The target is a DUF6848 domain-containing protein, possibly a single domain of it. Its binding site combines a helical face with a strand near the end of the chain.

Target sequence: MSEVKTQAAKETNKEGLAESYKAKYGKVYRVVVTLEPDDSTSIQNEYFFKKPPVASYDRYIKTTAQSASKALKTFVLDNVVEEQYSKLSDDLEEYPALAISLGEKLLAMLGLSKDVNLRQL

Starting design, an 88-residue minibinder: SEEEEKYEAIRLILKALRLLIEYKELNGKLAFEDEDEDGKKKEKVATKESILKYYKKILKKAKKAGLKTVVKYFKESFRILWARAFNQ

A model of the two together, with the target as the first chain:
Amino acid sequence: MSEVKTQAAKETNKEGLAESYKAKYGKVYRVVVTLEPDDSTSIQNEYFFKKPPVASYDRYIKTTAQSASKALKTFVLDNVVEEQYSKLSDDLEEYPALAISLGEKLLAMLGLSKDVNLRQL
Amino acid sequence: SEEEEKYEAIRLILKALRLLIEYKELNGKLAFEDEDEDGKKKEKVATKESILKYYKKILKKAKKAGLKTVVKYFKESFRILWARAFNQ
């Protein structure tokens, strides 16, 4: 479902897109990741996420011990804004490592990947 | 608020699971930060005993927040990671 009043963000107007999703979904989280389609090209992809409900955390906590990447993939697909679901699904197929990089950034933004002050002895 | 307590408990659960993963990864050569009830931060050497005490504290907090399904899955995932970290 796409809203005509929302323009896709360009290089400099990312706050306008975020405001449009905020109007539709309430709290949203903007995450930017860098992808390399080939060894000489670097692009940035931008994803917006809804605030995850407790049920998303249920699934994440249940599955993360078996497969961290699968748990993160499910978590990001659960919570991406509807307008970006197909894009994210396709990107995760093309860039398998994206589940980890995107998922860890999202958790950090949610305050859920807070630095456990871990110190190697 | 009740909602803040739920999400705070979820944050702590994820940290506890991460602690066990890192404990295994670093061959137990690890210290971690813990918080008492007043929010004062203390560093602890990670041991079987200190990790278990940390887990029990977080489990109690999650139960108090009314997170029954989250608690069930936390116990299950902690057990799996515990077995890996301590070869049990």

The binder's helices 1 and 3 lie against target residues including Y57, I61, A65 and L112, while its strand 1 pairs with the target strand around R119. All structures here are models, so every effect on binding is a prediction, not a measurement.

## Y7F and L14Y

Q: How do Y7F and L14Y, both in helix 1, affect the starting design?

A: They are predicted to be severely damaging. Without its hydroxyl, F7 keeps target Y57 but loses K51 and the hydrogen bond to the P52 backbone. The bulkier Y14 trades target I61 for L107, and binder R18 loses its salt bridge to target E104. Either substitution could be responsible, and the start remains the current lead.

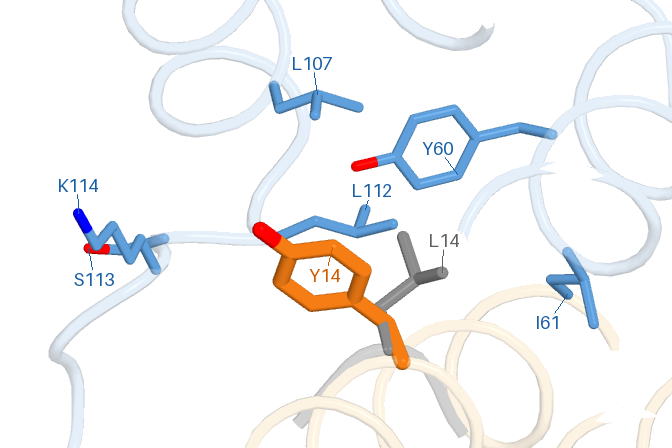
L14Y near target Y60, I61, L107 and L112, with the old side chain gray, the new one orange and target residues blue. These views use one predicted model apiece and draw its polar contacts as dashes; the description keeps to bonds found in a majority of the models.

## K15M and E33N

Q: What follows from K15M in helix 1 and E33N in strand 1?

A: This variant scores above the start and becomes the current lead. K15 lay against target K114 and V116, whereas M15 contacts L112 and N117; an uncharged side chain plausibly suits a spot beside a leucine and a lysine. N33 preserves backbone pairing with target N117 and hydrogen-bonds to the V116 backbone in place of E33's other N117 contacts. Both carry forward, with the credit unresolved.

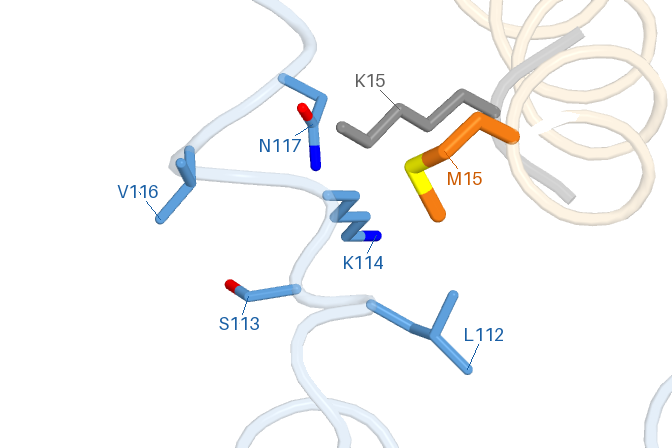
K15M beside target L112, K114, V116 and N117.

## L19E and E43N

Q: How does the design fare with L19E in helix 1 and E43N in strand 2?

A: It ranks far worse, with no reliable bound model. In the current lead, L19 rests on target L118 and E43 forms a salt bridge with target R119. Adding charge at a hydrophobic contact and removing it from an ion pair could both be costly.

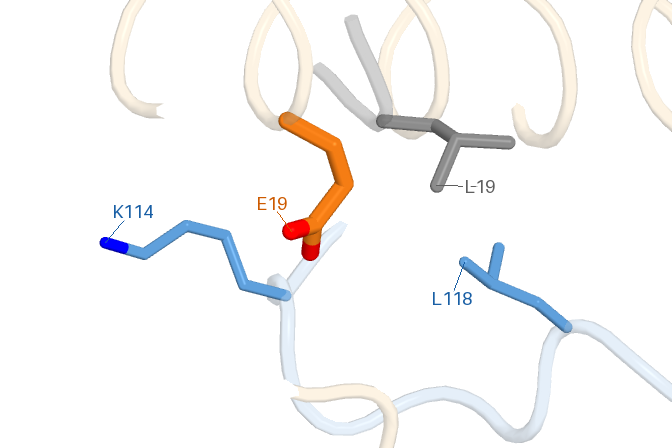
L19E near target K114 and L118.

## Y73E and L81M

Q: What do Y73E and L81M do in helix 3?

A: They are predicted to be tolerated, without displacing the current lead. Y73 covers target D58, I61 and K62; E73 keeps K62 but brings a like charge near D58. M81 adds target T64 to the A65 contact, so gains and losses may cancel.

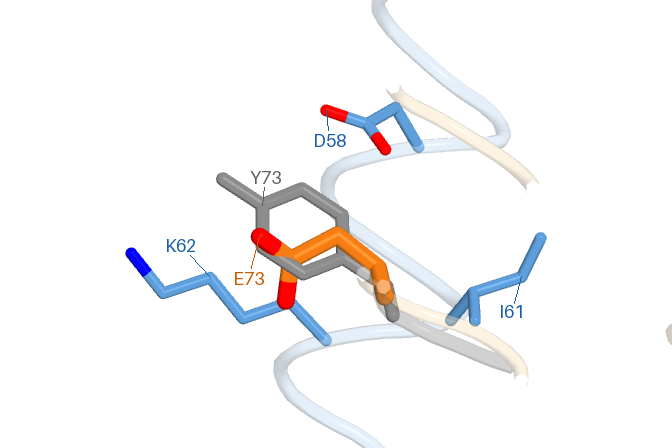
Y73E beside target D58, I61 and K62.

## I10R, R18K, T69N and Y73F

Q: What happens when I10R and R18K in helix 1 join T69N and Y73F in helix 3?

A: The variant is a much poorer predicted binder, and its placement is uncertain. The original I10 sits on target V54 and Y57, R18 pairs with E104, and T69 and Y73 touch D58. Arginine in I10's hydrophobic setting is a plausible problem, but no single cause is isolated.

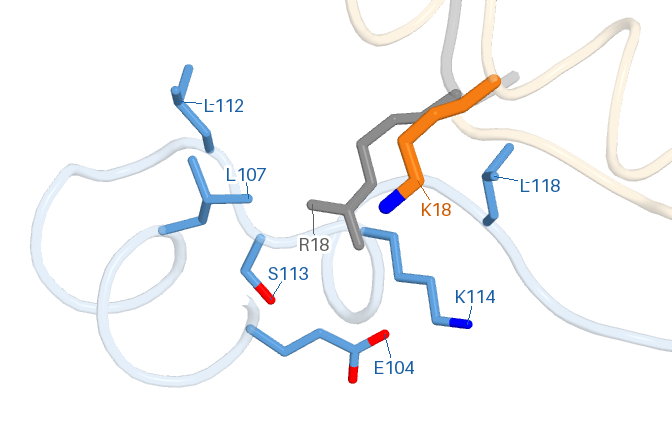
R18K near target E104, L112 and K114.

## I10F and K29E

Q: What is the effect of I10F in helix 1 with K29E in a loop?

A: The predicted effect is strongly negative. F10 retains target Y57 but loses V54, and binder L14 loses target Y57 and I61, suggesting that the ring disturbs a close fit. E29 keeps its backbone hydrogen bond to target L121 but no longer packs against it.

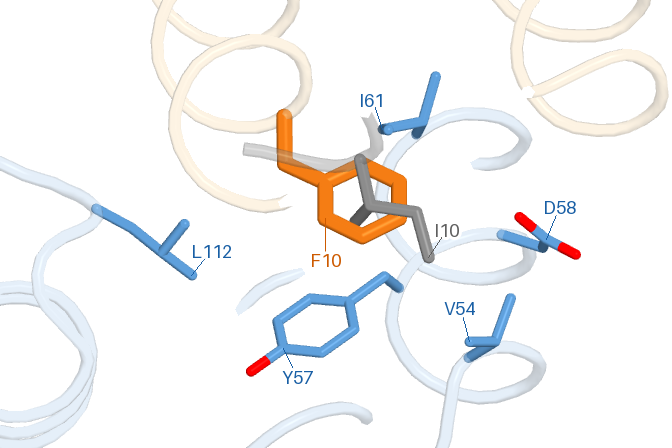
I10F among target V54, Y57 and I61.

## L19M and F32Y

Q: How do L19M in helix 1 and F32Y in strand 1 compare with the current lead?

A: They rank about level with it and are not kept. M19 stays hydrophobic but only grazes target L118, so close packing there seems dispensable. Y32, like F32, makes only marginal contact with target N117 and L118.

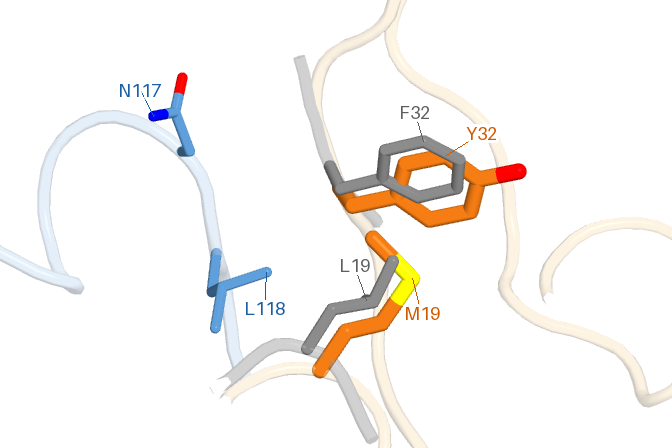
L19M and F32Y beside target N117 and L118.

## L17V and L30N

Q: What comes of L17V in helix 1 and L30N in strand 1?

A: The variant scores far below the current lead and yields no dependable complex. L17 contacts target I61, which a shorter valine may not reach. L30 only skims the target strand, so any harm from a polar asparagine might involve the binder's own fold.

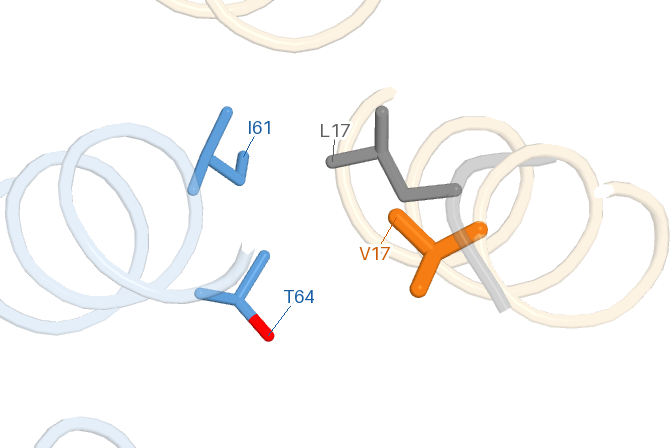
L17V near target I61 and T64, with the variant overlaid on the earlier design's pose.

## Y7L and R18V

Q: How does helix 1 respond to Y7L and R18V?

A: The pair is predicted to be damaging. L7 loses the tyrosine's contacts with target K51 and P52 and scarcely reaches Y57. V18 still touches target K114, but can form neither the E104 salt bridge nor arginine's hydrogen bond to the L112 backbone.

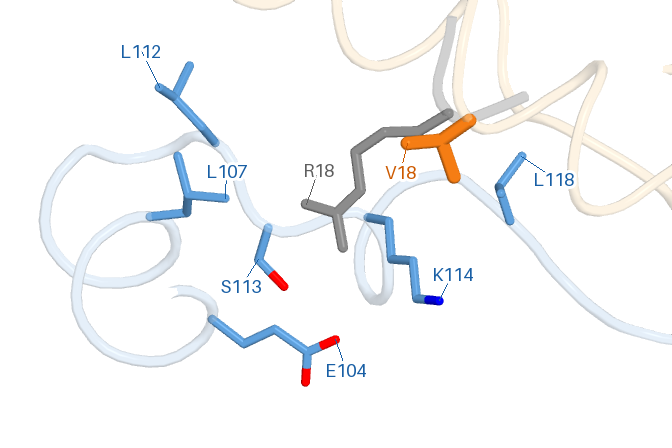
R18V near target E104, L112 and K114.

## L14Y and V45Y

Q: What does L14Y do when paired with V45Y in strand 2?

A: This variant ranks worse than the current lead. Y45 improves contact with target L121. Y14 gains target L107 and a hydrogen bond to the L112 backbone, but gives up Y57 and I61. Binder R18 loses target E104 in both L14Y variants, suggesting that the ring interferes with this salt bridge.

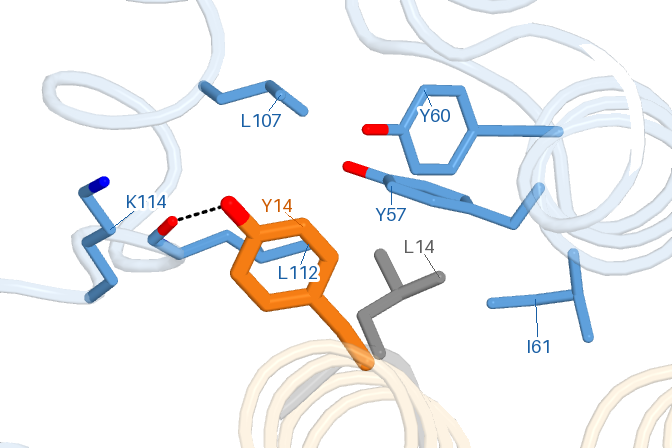
L14Y among target Y57, Y60, I61, L107 and L112.

## L17E and K29L

Q: Where do L17E in helix 1 and K29L in the loop leave the design?

A: It is a poorer predicted binder. E17 still meets target I61, but places a charge against a hydrophobic side chain, and binder Y73 loses its I61 contact. L29 holds the backbone bond to target L121 while losing the packing that lysine supplied.

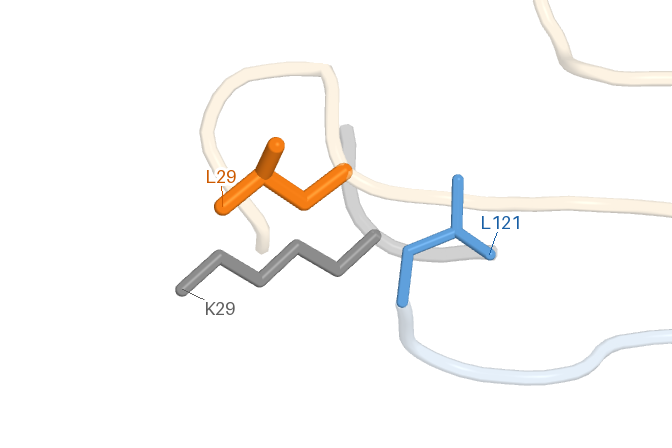
K29L beside target L121.

## E22D and L30F

Q: What results from E22D in helix 1 and L30F in strand 1?

A: The predicted effect is negative. D22 keeps target L118 but loses the salt bridge to K114, probably because it is one carbon shorter. F30 gains packing on target L118, while binder K29 and A31 lose theirs on L121, hinting at a shift along the paired strands.

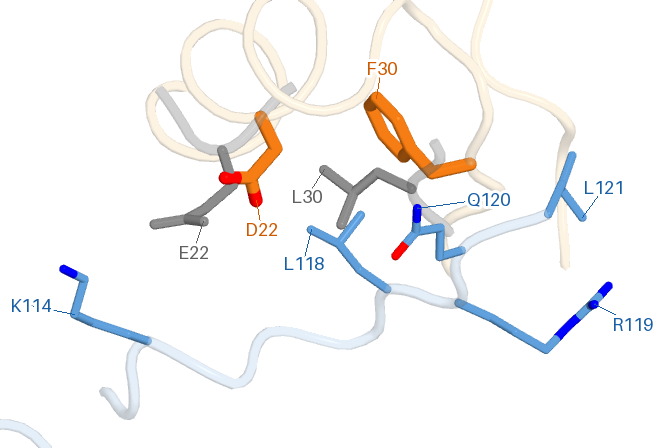
E22D and L30F near target K114, L118 and L121.

## R11K, L30A, L67F and Y73F

Q: How do R11K in helix 1, L30A in strand 1, L67F in a loop and Y73F in helix 3 fare together?

A: They score far below the current lead, and the binder cannot be placed with confidence. Originally R11 contacts target L112 and Y73 spans D58, I61 and K62, while L30 and L67 hardly meet the target. These contacts do not reveal which change matters.

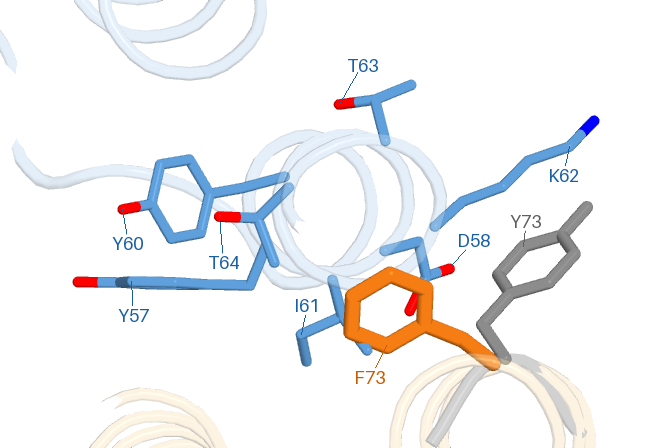
Y73F near target D58, I61 and K62, with the variant superimposed on the earlier design's pose.

## L19R and L26I

Q: What do L19R and L26I do in helix 1?

A: They are predicted to be highly damaging, leaving no trustworthy bound arrangement. L19 normally meets target L118, and L26 meets Q120. Both charged replacements of L19 occur in variants with large losses, whereas methionine is tolerated. This suggests a hydrophobic preference, though each came with another substitution.

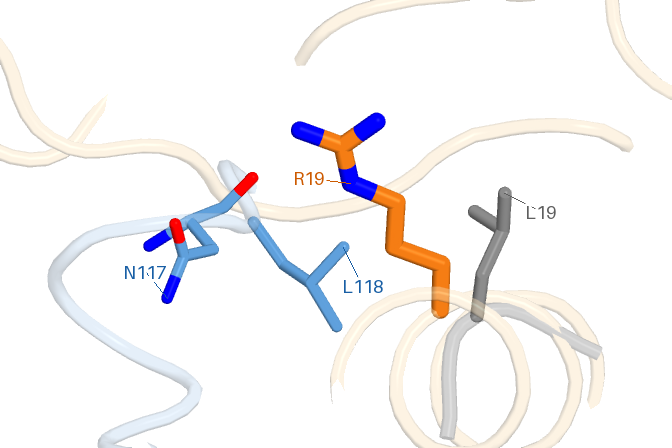
L19R near target N117 and L118, with the variant placed on the earlier design's pose.

## I10P and R18K

Q: What is the outcome of I10P with R18K in helix 1?

A: The variant ranks much worse. P10 keeps target Y57 but loses V54, and proline tends to disrupt helices. K18 preserves the salt bridge to target E104 and touches L118, but lacks arginine's hydrogen bond to the L112 backbone. Keeping the ion pair is not enough in this combination.

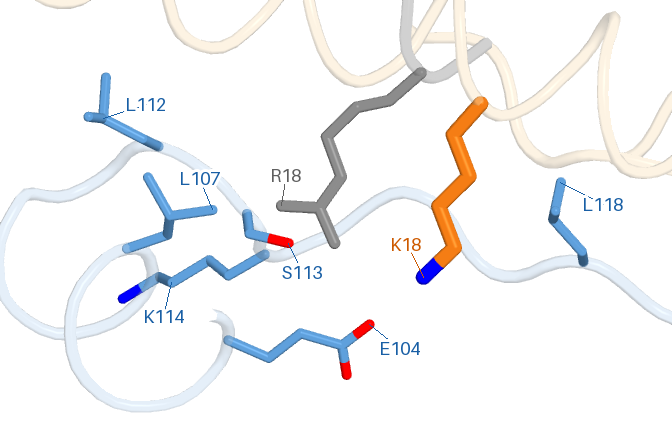
R18K beside target E104, L112 and L118.

## Y7I and L26V

Q: How do Y7I and L26V in helix 1 affect the ranking?

A: The variant scores below the current lead. V26 maintains contact with target Q120, but I7 loses K51 and P52 and only brushes V54 and Y57. The missing tyrosine is the likelier cause, consistent with the other replacements at this position.

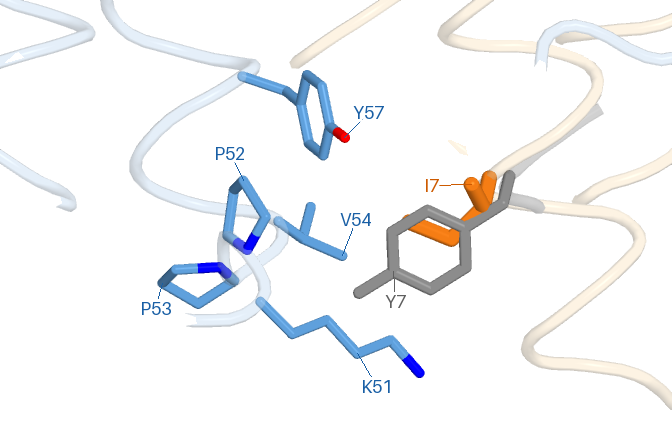
Y7I near target K51, P52, V54 and Y57.

## I21R and V70I

Q: What follows from I21R in helix 1 and V70I in helix 3?

A: The pair is predicted to be advantageous, and both enter the current lead. I21 hardly reached target T64, whereas the longer, polar R21 hydrogen-bonds to it. With one extra carbon, I70 turns glancing contacts with target D58 and I61 into packing. Either or both may explain the gain.

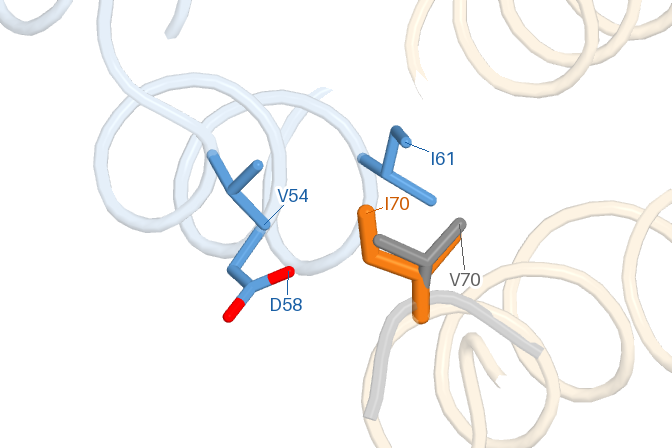
V70I beside target V54, D58 and I61.

## L30V, K48R, Y73N and I80Y

Q: What happens with L30V in strand 1, K48R in helix 2, and Y73N and I80Y in helix 3?

A: This variant is a better predicted binder, and all four substitutions are kept. N73 gives up target I61 but keeps K62 and hydrogen-bonds to D58, a natural partner for its amide. The larger Y80 extends from target A65 to Q66. V30 remains peripheral, and position 48 has no persistent target contact before or after. The helix 3 changes offer the clearest explanation, though neither is tested alone.

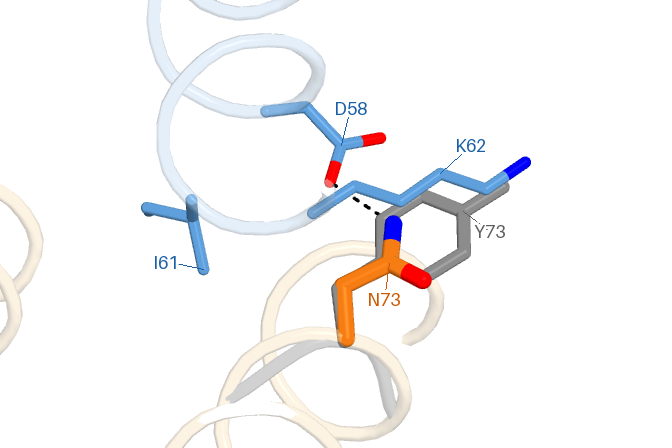
Y73N beside target D58, I61 and K62.

## The resulting design

The best design overall carries K15M, I21R, L30V, E33N, K48R, V70I, Y73N and I80Y. It ranks far better than the start, and its interface is predicted with confidence.

Final sequence: SEEEEKYEAIRLILMALRLLREYKELNGKVAFNDEDEDGKKKEKVATRESILKYYKKILKKAKKAGLKTIVKNFKESFRYLWARAFNQ

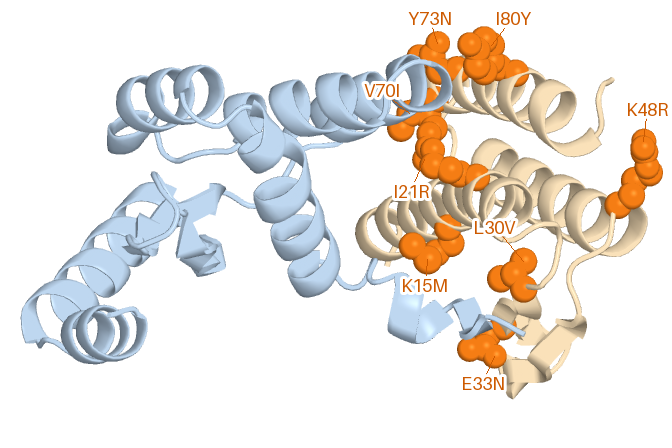
The final complex, with the target pale blue, the binder pale orange and side chains that differ from the start as orange spheres.

Because substitutions came in groups, preferences at single positions are inferences. The predictions favor a closely fitted hydrophobic center: binder I10, I13, L14, L17 and I70 against target V54, Y57, Y60, I61 and L112. They also favor tyrosine at binder position 7 beside target K51 and Y57, methionine at 15 by L112, and a hydrophobic residue at 19 near L118.

Around this center, the favored design uses long charged side chains, with binder R18 reaching target E104, E22 reaching K114, E43 reaching R119 and R21 hydrogen-bonding to T64. Binder N73 supplies a neutral partner for target D58, and Y80 covers A65 and Q66. Backbone bonds from binder K29, A31 and N33 hold the target strand, with an aliphatic leucine or valine at 30.

The predictions argue against aromatic rings at binder positions 10 and 14, proline at 10, charge at 10, 17 or 19, replacing Y7 or K29, and shortening the side chains that form salt bridges.